The target is an RsaL-like helix-turn-helix domain-containing protein from Rhodocyclales, and the binder is an antibody Fv. Everything said here about binding comes from computed structures and outcomes, not from measurements.

Target sequence: MARKGRAKVCKAITDPQTYRQATGLNQSAFWAPLGVTQSGGSRYESTGRAIPTPVALLLVLRDQGIINDEILEEARRTVDASRG

Starting heavy and light chains: VH: QVQLVQSGAEVKKPGSSVKVSCKASGYNLDLQFINWVRQAPGQGLEWMGRVSLGNGNTDYAEKFKKRVTITADKSTSTAYMELSSLRSEDTAVYYCARSTVVRGGLDYWGQGTLVTVSS VL: EIVLTQSPDFQSVTPKEKVTITCSANSAILLVYWYQQKPDQSPKLWVHGTSKLASGVPSRFSGSGSGTDFTLTINSLEAEDAATYYCHHFFLRRSTFGGGTKVEIK

A model of the two together, with the target as the first chain:
Amino acid sequence: MARKGRAKVCKAITDPQTYRQATGLNQSAFWAPLGVTQSGGSRYESTGRAIPTPVALLLVLRDQGIINDEILEEARRTVDASRG
Amino acid sequence: QVQLVQSGAEVKKPGSSVKVSCKASGYNLDLQFINWVRQAPGQGLEWMGRVSLGNGNTDYAEKFKKRVTITADKSTSTAYMELSSLRSEDTAVYYCARSTVVRGGLDYWGQGTLVTVSS
Amino acid sequence: EIVLTQSPDFQSVTPKEKVTITCSANSAILLVYWYQQKPDQSPKLWVHGTSKLASGVPSRFSGSGSGTDFTLTINSLEAEDAATYYCHHFFLRRSTFGGGTKVEIK
């Protein structure tokens, strides 16, 4: 059977600071599309605090190129309008 | 500073295969996708597929899925596009172009590789 | 499958006049990219995220649109703007280009 049951580790989750620095984005730019404040992102990068599952799922999807920040920005407009 | 350098022009016979290379240089290569886009003479751009330089995952346009294989060699930062069962209508310039895990626009392009299919 | 239809295929426009290029999708999409290509050159990313100009793109260019209809506008055509323009869509691991719009100076 193929190795379907073993998932690859996502470096955006295990070492978010190094990952973010490799993108060239500052903390606000990296985290805001995921709905995370700059201070929240800083905490995930410096303290080793566990990233919540919803954010971690988005990190995986972005890392795999299934979504990107431009798509997230467009989706965010619908979120904002829906809460309005 | 990202640079994409492609292999040289090729002349092929119908029924054969061609494999074009695209070497990426610059930093952050693990975060890039190399897309393959072709352009027949006098025609528009046609997306064929892409590969992640970081993990090797591929996505293919439905039109090409059965004839194209796109791969990446992480150790050399090189992507490859192999198109099989060549026909004369496959004569085109084949471009590689970069997108990233953050932005989907194709912001850096290779110089293009002319593939001519003739009997 | 998303299909992008550009209009017009070709435009010959007097210098300093406005150019409007449309890109229509067969179903709603979130955003498009625009590319400029001159003869014998690789395409260049011109607009990303529907409306954000790429680095070095003159402010006379603008992009807009939503849903199924997107537009690239040149508000005062310059000689160096003569080129072919392509719209481009990426979503859920699939990417497509429009057919292109060639712009010439009249």

The site centers on target residues 62 to 74, where a loop from G65 to N68 joins two helices. It is rich in acidic side chains and is bordered by target K11, Y19, A22, T23 and L25.

Numbering runs sequentially along each chain and follows no antibody scheme. Each variant is made from the best design so far, called the reference, and compared with it. The first reference is the starting Fv, which cannot be placed reliably on the target.

## Variant 1: heavy 33

Swapping F to I at position 33, in heavy CDR1, decreases predicted affinity. An aromatic ring gives way to a branched aliphatic group, but neither design docks convincingly, so contacts cannot explain the loss.

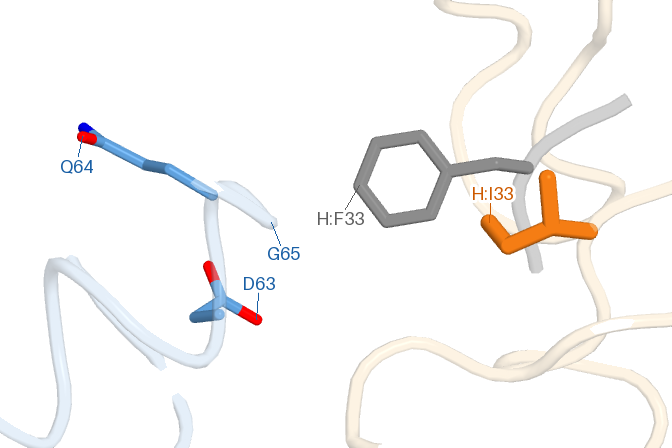
Heavy F to I at position 33, with the old side chain gray, the new one orange and target D63, Q64 and G65 blue. Each close-up shows one of several predicted models, with close polar atoms joined by dashes; the text counts only contacts that most of the models share.

## Variant 2: heavy 103 and 104, light 30

Heavy CDR3 takes R to N at position 103 and G to D at position 104, while light CDR1 takes L to H at position 30. Predicted affinity decreases. Placement remains uncertain, though a more negative loop may suit an acidic site poorly.

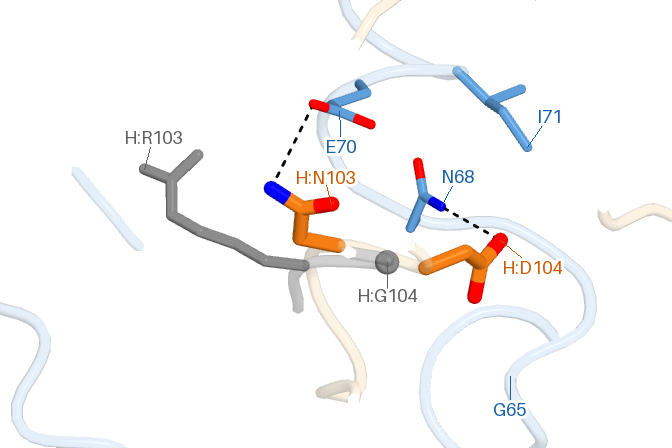
Heavy R to N at position 103 and G to D at position 104, with target N68, E70 and I71.

## Variant 3: heavy 104

With G to Y at position 104 of the heavy chain, predicted affinity decreases. Tyrosine adds bulk and restricts the backbone, but without a dependable complex the cause stays open.

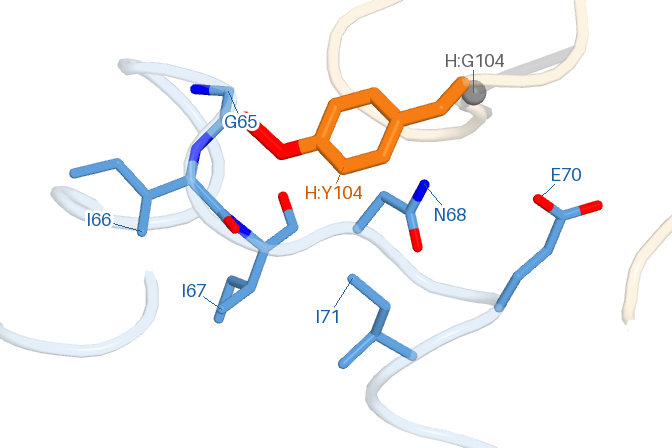
Heavy G to Y at position 104, with target I66, N68, E70 and I71.

## Variant 4: heavy 31

The swap is L to K at position 31, in heavy CDR1, and predicted affinity decreases. No reliable contacts emerge. Adding positive charge is evidently not enough in itself, even against an acidic site.

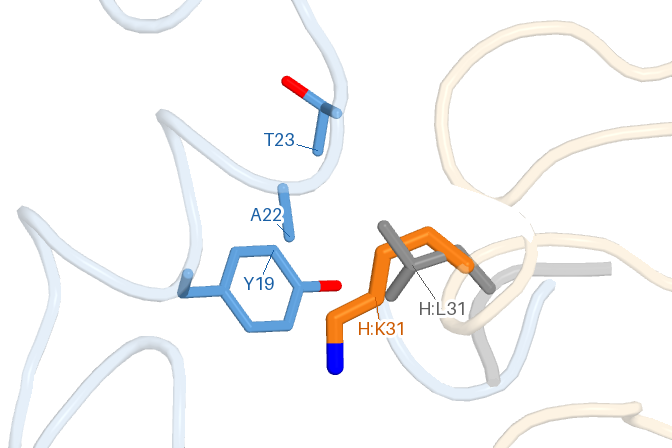
Heavy L to K at position 31, with target Y19, A22 and T23.

## Variant 5: heavy 28, 101 and 104

The heavy chain takes N to Y at position 28, V to D at position 101 and G to Y at position 104. Together they decrease predicted affinity. Docking is still unresolved, and only the swap at 104 has been tested alone, also unfavorably.

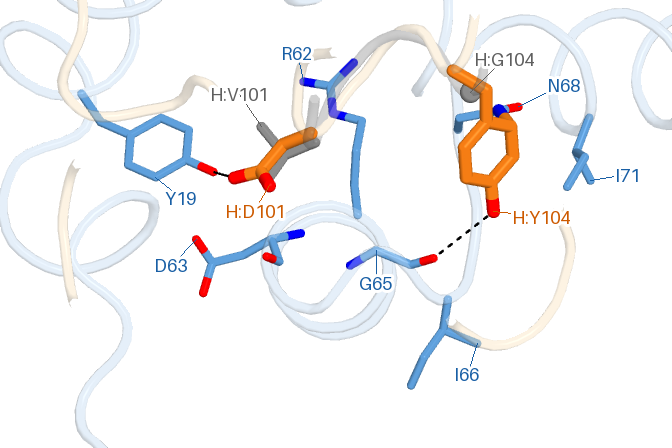
Heavy V to D at position 101 and G to Y at position 104, with target R62, D63 and N68.

## Variant 6: light 92

Changing L to M at position 92, in light CDR3, leaves predicted affinity about level. The two side chains are similar in size and both hydrophobic, and neither gives a settled placement. The reference keeps leucine.

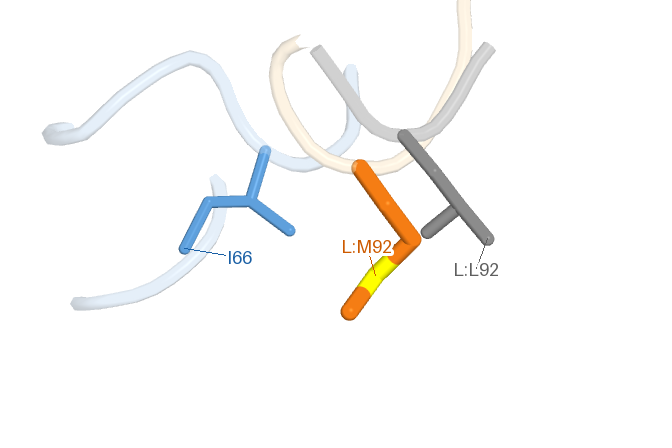
Light L to M at position 92, with target I66.

## Variant 7: heavy 31, 33 and 50, light 93

Heavy L to P at position 31, F to K at position 33 and R to Y at position 50 accompany light R to P at position 93. Predicted affinity decreases. The prolines could distort their loops, but there is no trustworthy complex to check. The starting Fv remains the reference.

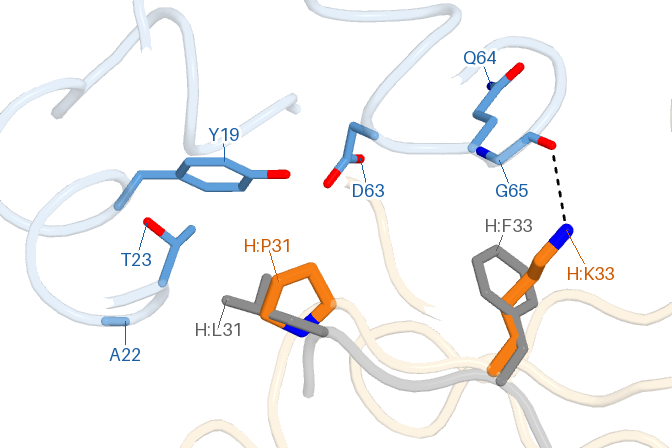
Heavy L to P at position 31 and F to K at position 33, with target Y19, A22, D63 and G65.

## Variant 8: heavy 52

On swapping S to K at position 52, in heavy CDR2, predicted affinity increases greatly. The Fv now has a well-defined place on the target. Heavy K52 forms a salt bridge with target D63 and hydrogen-bonds to its backbone. Lysine offers reach and charge that serine lacks, and probably anchors the Fv at the end of this helix. This variant becomes the reference.

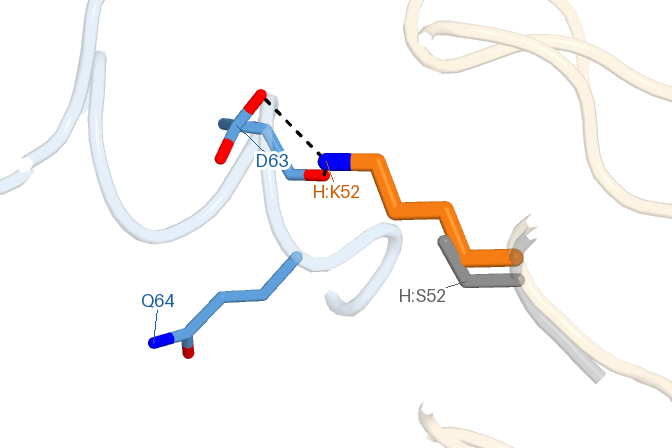
Heavy S to K at position 52, with target D63 and Q64.

## Variant 9: heavy 31 and 103, light 30 and 93

The heavy swaps are L to Y at position 31 and R to Q at position 103; the light swaps are L to P at position 30 and R to K at position 93. Predicted affinity decreases.

Heavy L31 rests against target Y19, A22 and T23, whereas tyrosine keeps only T23. Light 30 shifts from target E74 to I71, while heavy 103 stays against target E70 and light 93 against target I66. Elsewhere, heavy R50 gains a hydrogen bond to the target Q64 backbone and heavy V101 meets target R62, but heavy G104 loses its backbone hydrogen bond to target E70. The losses may outweigh the gains, though no single swap can be blamed.

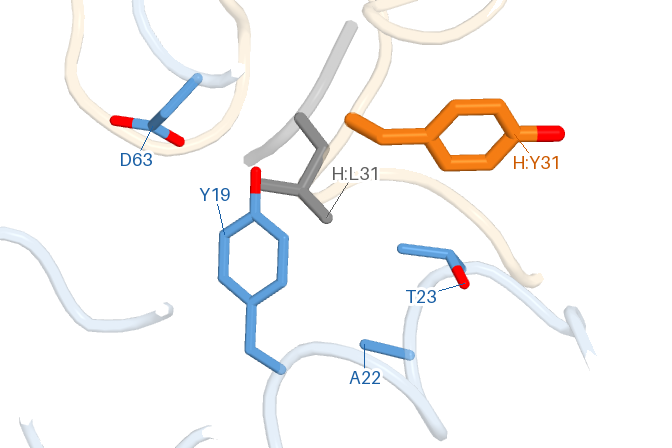
Heavy L to Y at position 31, with target Y19, A22 and T23.

## Variant 10: light 49

Light CDR2 takes G to N at position 49, which decreases predicted affinity. Glycine only grazes target E70, while asparagine lies against it and hydrogen-bonds to target E73. These added contacts do not explain the decrease.

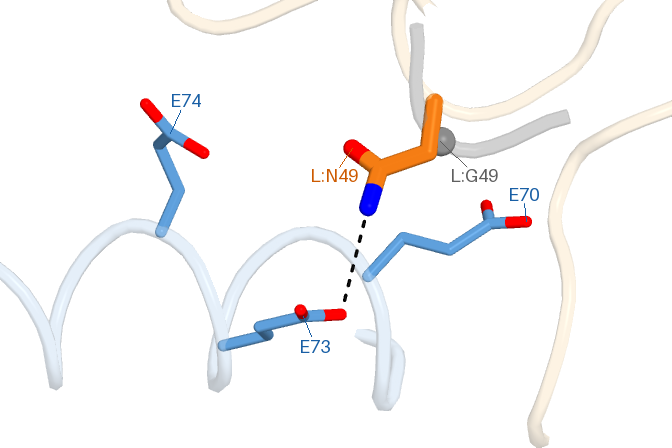
Light G to N at position 49, with target E70, E73 and E74.

## Variant 11: heavy 27, 31, 102 and 104

The heavy chain takes Y to S at position 27, L to F at position 31, V to T at position 102 and G to R at position 104. Predicted affinity decreases sharply, and the Fv no longer docks reliably.

In the reference, heavy Y27 has no persistent target contact, but heavy L31 covers target Y19, A22 and T23, and the backbones of heavy V102 and G104 hydrogen-bond to target D69 and E70, respectively. Arginine at 104 might disrupt this close approach, although its effect is not isolated.

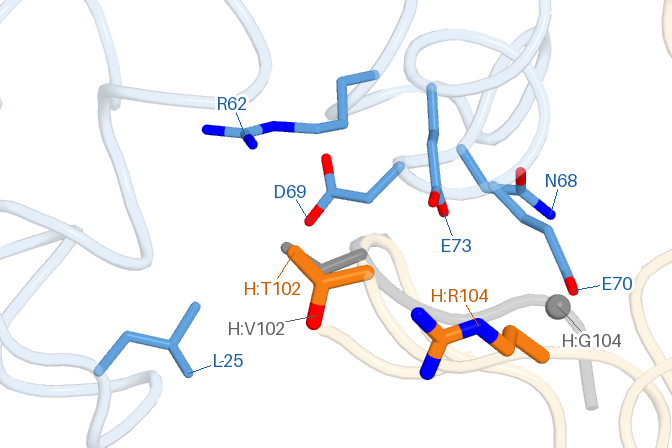
Heavy V to T at position 102 and G to R at position 104, with target R62, D69 and E70.

## Variant 12: light 92

With L to G at position 92 of the light chain, predicted affinity increases. Leucine only brushes target I66, whereas glycine makes a backbone-to-backbone hydrogen bond with it. Heavy R50 also settles against target G65. Removing the side chain plausibly lets the loop approach more closely. This is the new reference.

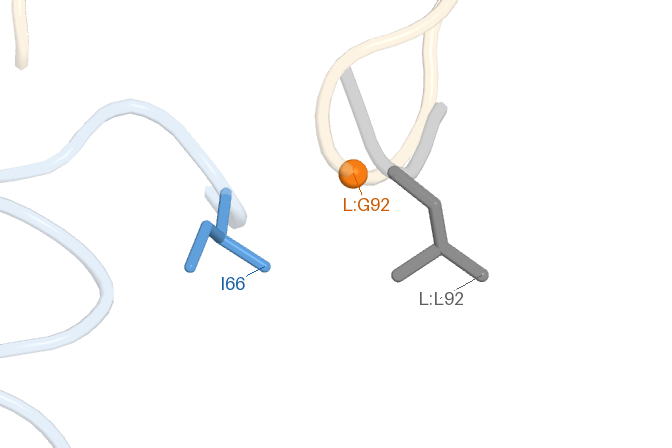
Light L to G at position 92, with target I66.

## Variant 13: heavy 102 and 105, light 90 and 94

Both CDR3 loops change: heavy V to T at position 102 and G to A at position 105, and light F to I at position 90 and R to T at position 94. Predicted affinity increases, and all four swaps carry forward.

Heavy T102 keeps valine's packing and backbone hydrogen bond with target D69 and adds contact with target R62. Heavy 105 still skims target E70. Light 90 narrows its glancing contacts from target G65, N68 and I71 to N68 alone, and light 94 has no lasting contact either way.

Meanwhile, light H48 loses its hydrogen bond to target E70, light F91 leaves target I71, and the bond between light G92 and target I66 disappears. Threonine may help, but the contacts do not fully account for the gain.

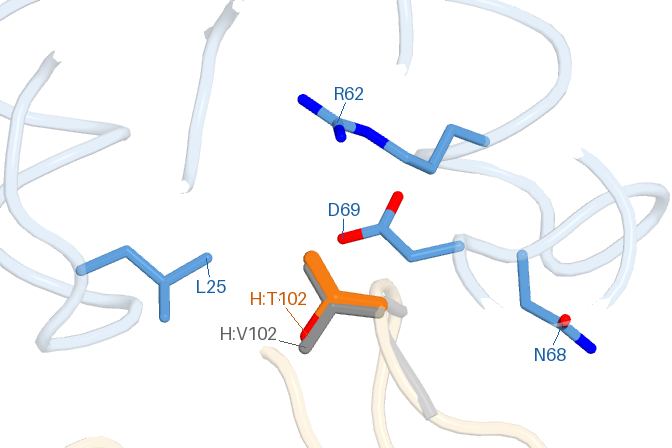
Heavy V to T at position 102, with target L25, R62 and D69.

## Variant 14: light 95

After S to A at position 95, in light CDR3, predicted affinity is essentially unchanged. Neither residue consistently touches the target. A salt bridge appears between heavy R103 and target E70 without evident benefit, and the reference stands.

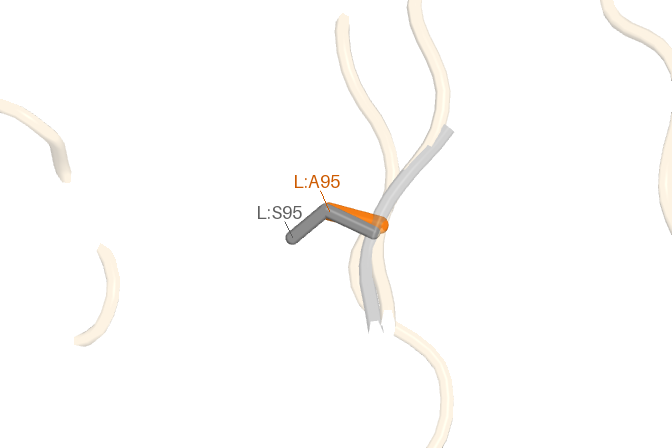
Light S to A at position 95, with no target residue near enough to draw.

## Variant 15: heavy 50

Swapping R to F at position 50, in heavy CDR2, decreases predicted affinity. Arginine hydrogen-bonds to the backbone of target Q64 and G65 and lies against G65. The phenyl ring cannot donate such bonds and scarcely reaches Q64. Light R93 also loses its hydrogen bond to target Q64. New contacts from heavy F33 to target Q64 and heavy N57 to target K8 apparently fail to compensate.

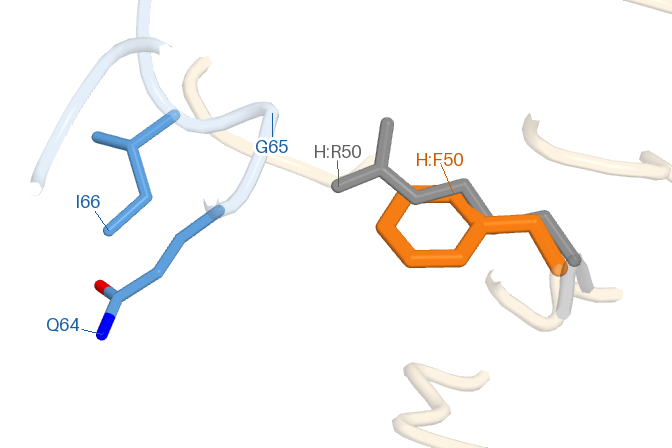
Heavy R to F at position 50, with target Q64, G65 and I66.

## Variant 16: heavy 30, 32 and 58

The heavy chain takes D to E at position 30, Q to S at position 32 and T to A at position 58. Predicted affinity increases, making this the reference.

Heavy D30 has no stable target partner, but glutamate, one methylene longer, forms a salt bridge with target K11. Heavy 32 and 58 make no regular target contact before or after. Nearby, heavy N28 gives up its packing and hydrogen bond at target A22 to lie against T23, which heavy L31 releases. The salt bridge is a plausible cause of the gain, although the swaps are not tested separately.

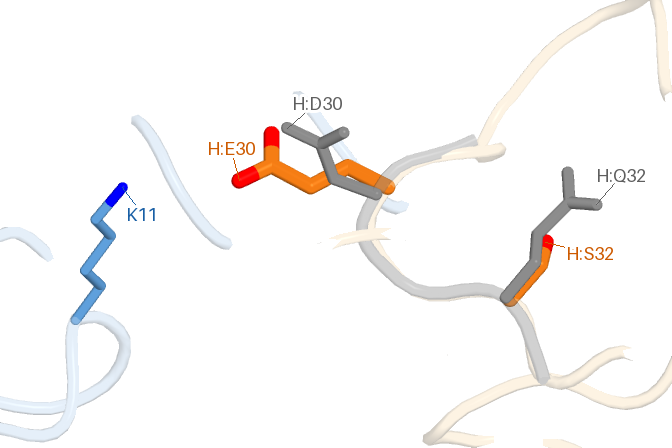
Heavy D to E at position 30 and Q to S at position 32, with target K11.

## Variant 17: heavy 30, light 31 and 33

Heavy E to Y at position 30 joins light L to F at position 31 and light Y to E at position 33. Predicted affinity decreases steeply.

Heavy Y30 touches and hydrogen-bonds to target K11, but the charge pairing is gone. Light F31 retains leucine's contacts with target E70 and I71. At light 33, a tyrosine that lies against target E70 and hydrogen-bonds to it becomes a like charge beside it. Heavy A105 also loses its backbone hydrogen bond to target E70, and light L30 leaves target E74. Repulsion and the lost salt bridge may both contribute.

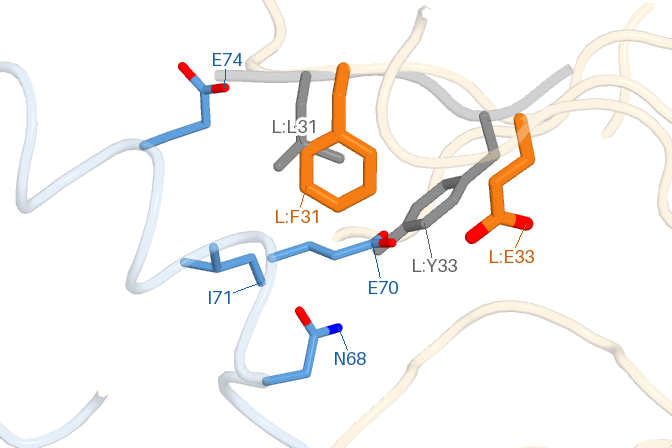
Light L to F at position 31 and Y to E at position 33, with target E70, I71 and E74.

## The resulting design

The best design is variant 16, which accumulates the swaps of variants 8, 12, 13 and 16. Its predicted affinity is far above that of the starting Fv, and its interface is modelled with confidence.

Final heavy and light chains: VH: QVQLVQSGAEVKKPGSSVKVSCKASGYNLELSFINWVRQAPGQGLEWMGRVKLGNGNADYAEKFKKRVTITADKSTSTAYMELSSLRSEDTAVYYCARSTVTRGALDYWGQGTLVTVSS VL: EIVLTQSPDFQSVTPKEKVTITCSANSAILLVYWYQQKPDQSPKLWVHGTSKLASGVPSRFSGSGSGTDFTLTINSLEAEDAATYYCHHIFGRTSTFGGGTKVEIK

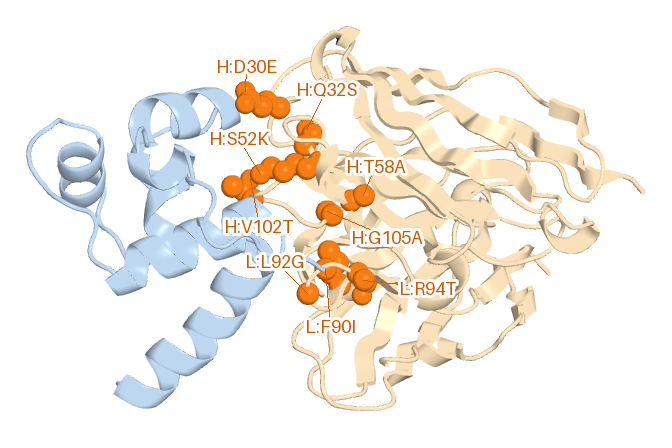
The whole final complex, with the target pale blue, the binder pale orange and side chains that differ from the start as orange spheres.

The predictions favor precisely placed charges. The strongest evidence is for lysine at heavy 52, paired with target D63, and arginine at heavy 50, bonded to the backbone of target Q64 and G65, since single swaps test both. Glutamate at heavy 30, facing target K11, has support from combined swaps. Light K52 pairs with target E73 but is never varied.

Around target D69 and E70, the models favor neutral hydrogen-bonding partners: tyrosine at light 33, and small residues at heavy 102, 104 and 105 that bond through their backbones. Hydrophobic side chains supply packing, with heavy L31 on target Y19 and A22, heavy F33 on target G65, heavy V101 on target D63, and light L30 and L31 along target E70, I71 and E74. Glycine is preferred at light 92, beside light R93, which engages target Q64 and I66.

The predictions argue against replacing heavy R50, F33 or L31, enlarging heavy G104 or light G49, and placing an acidic side chain next to target E70.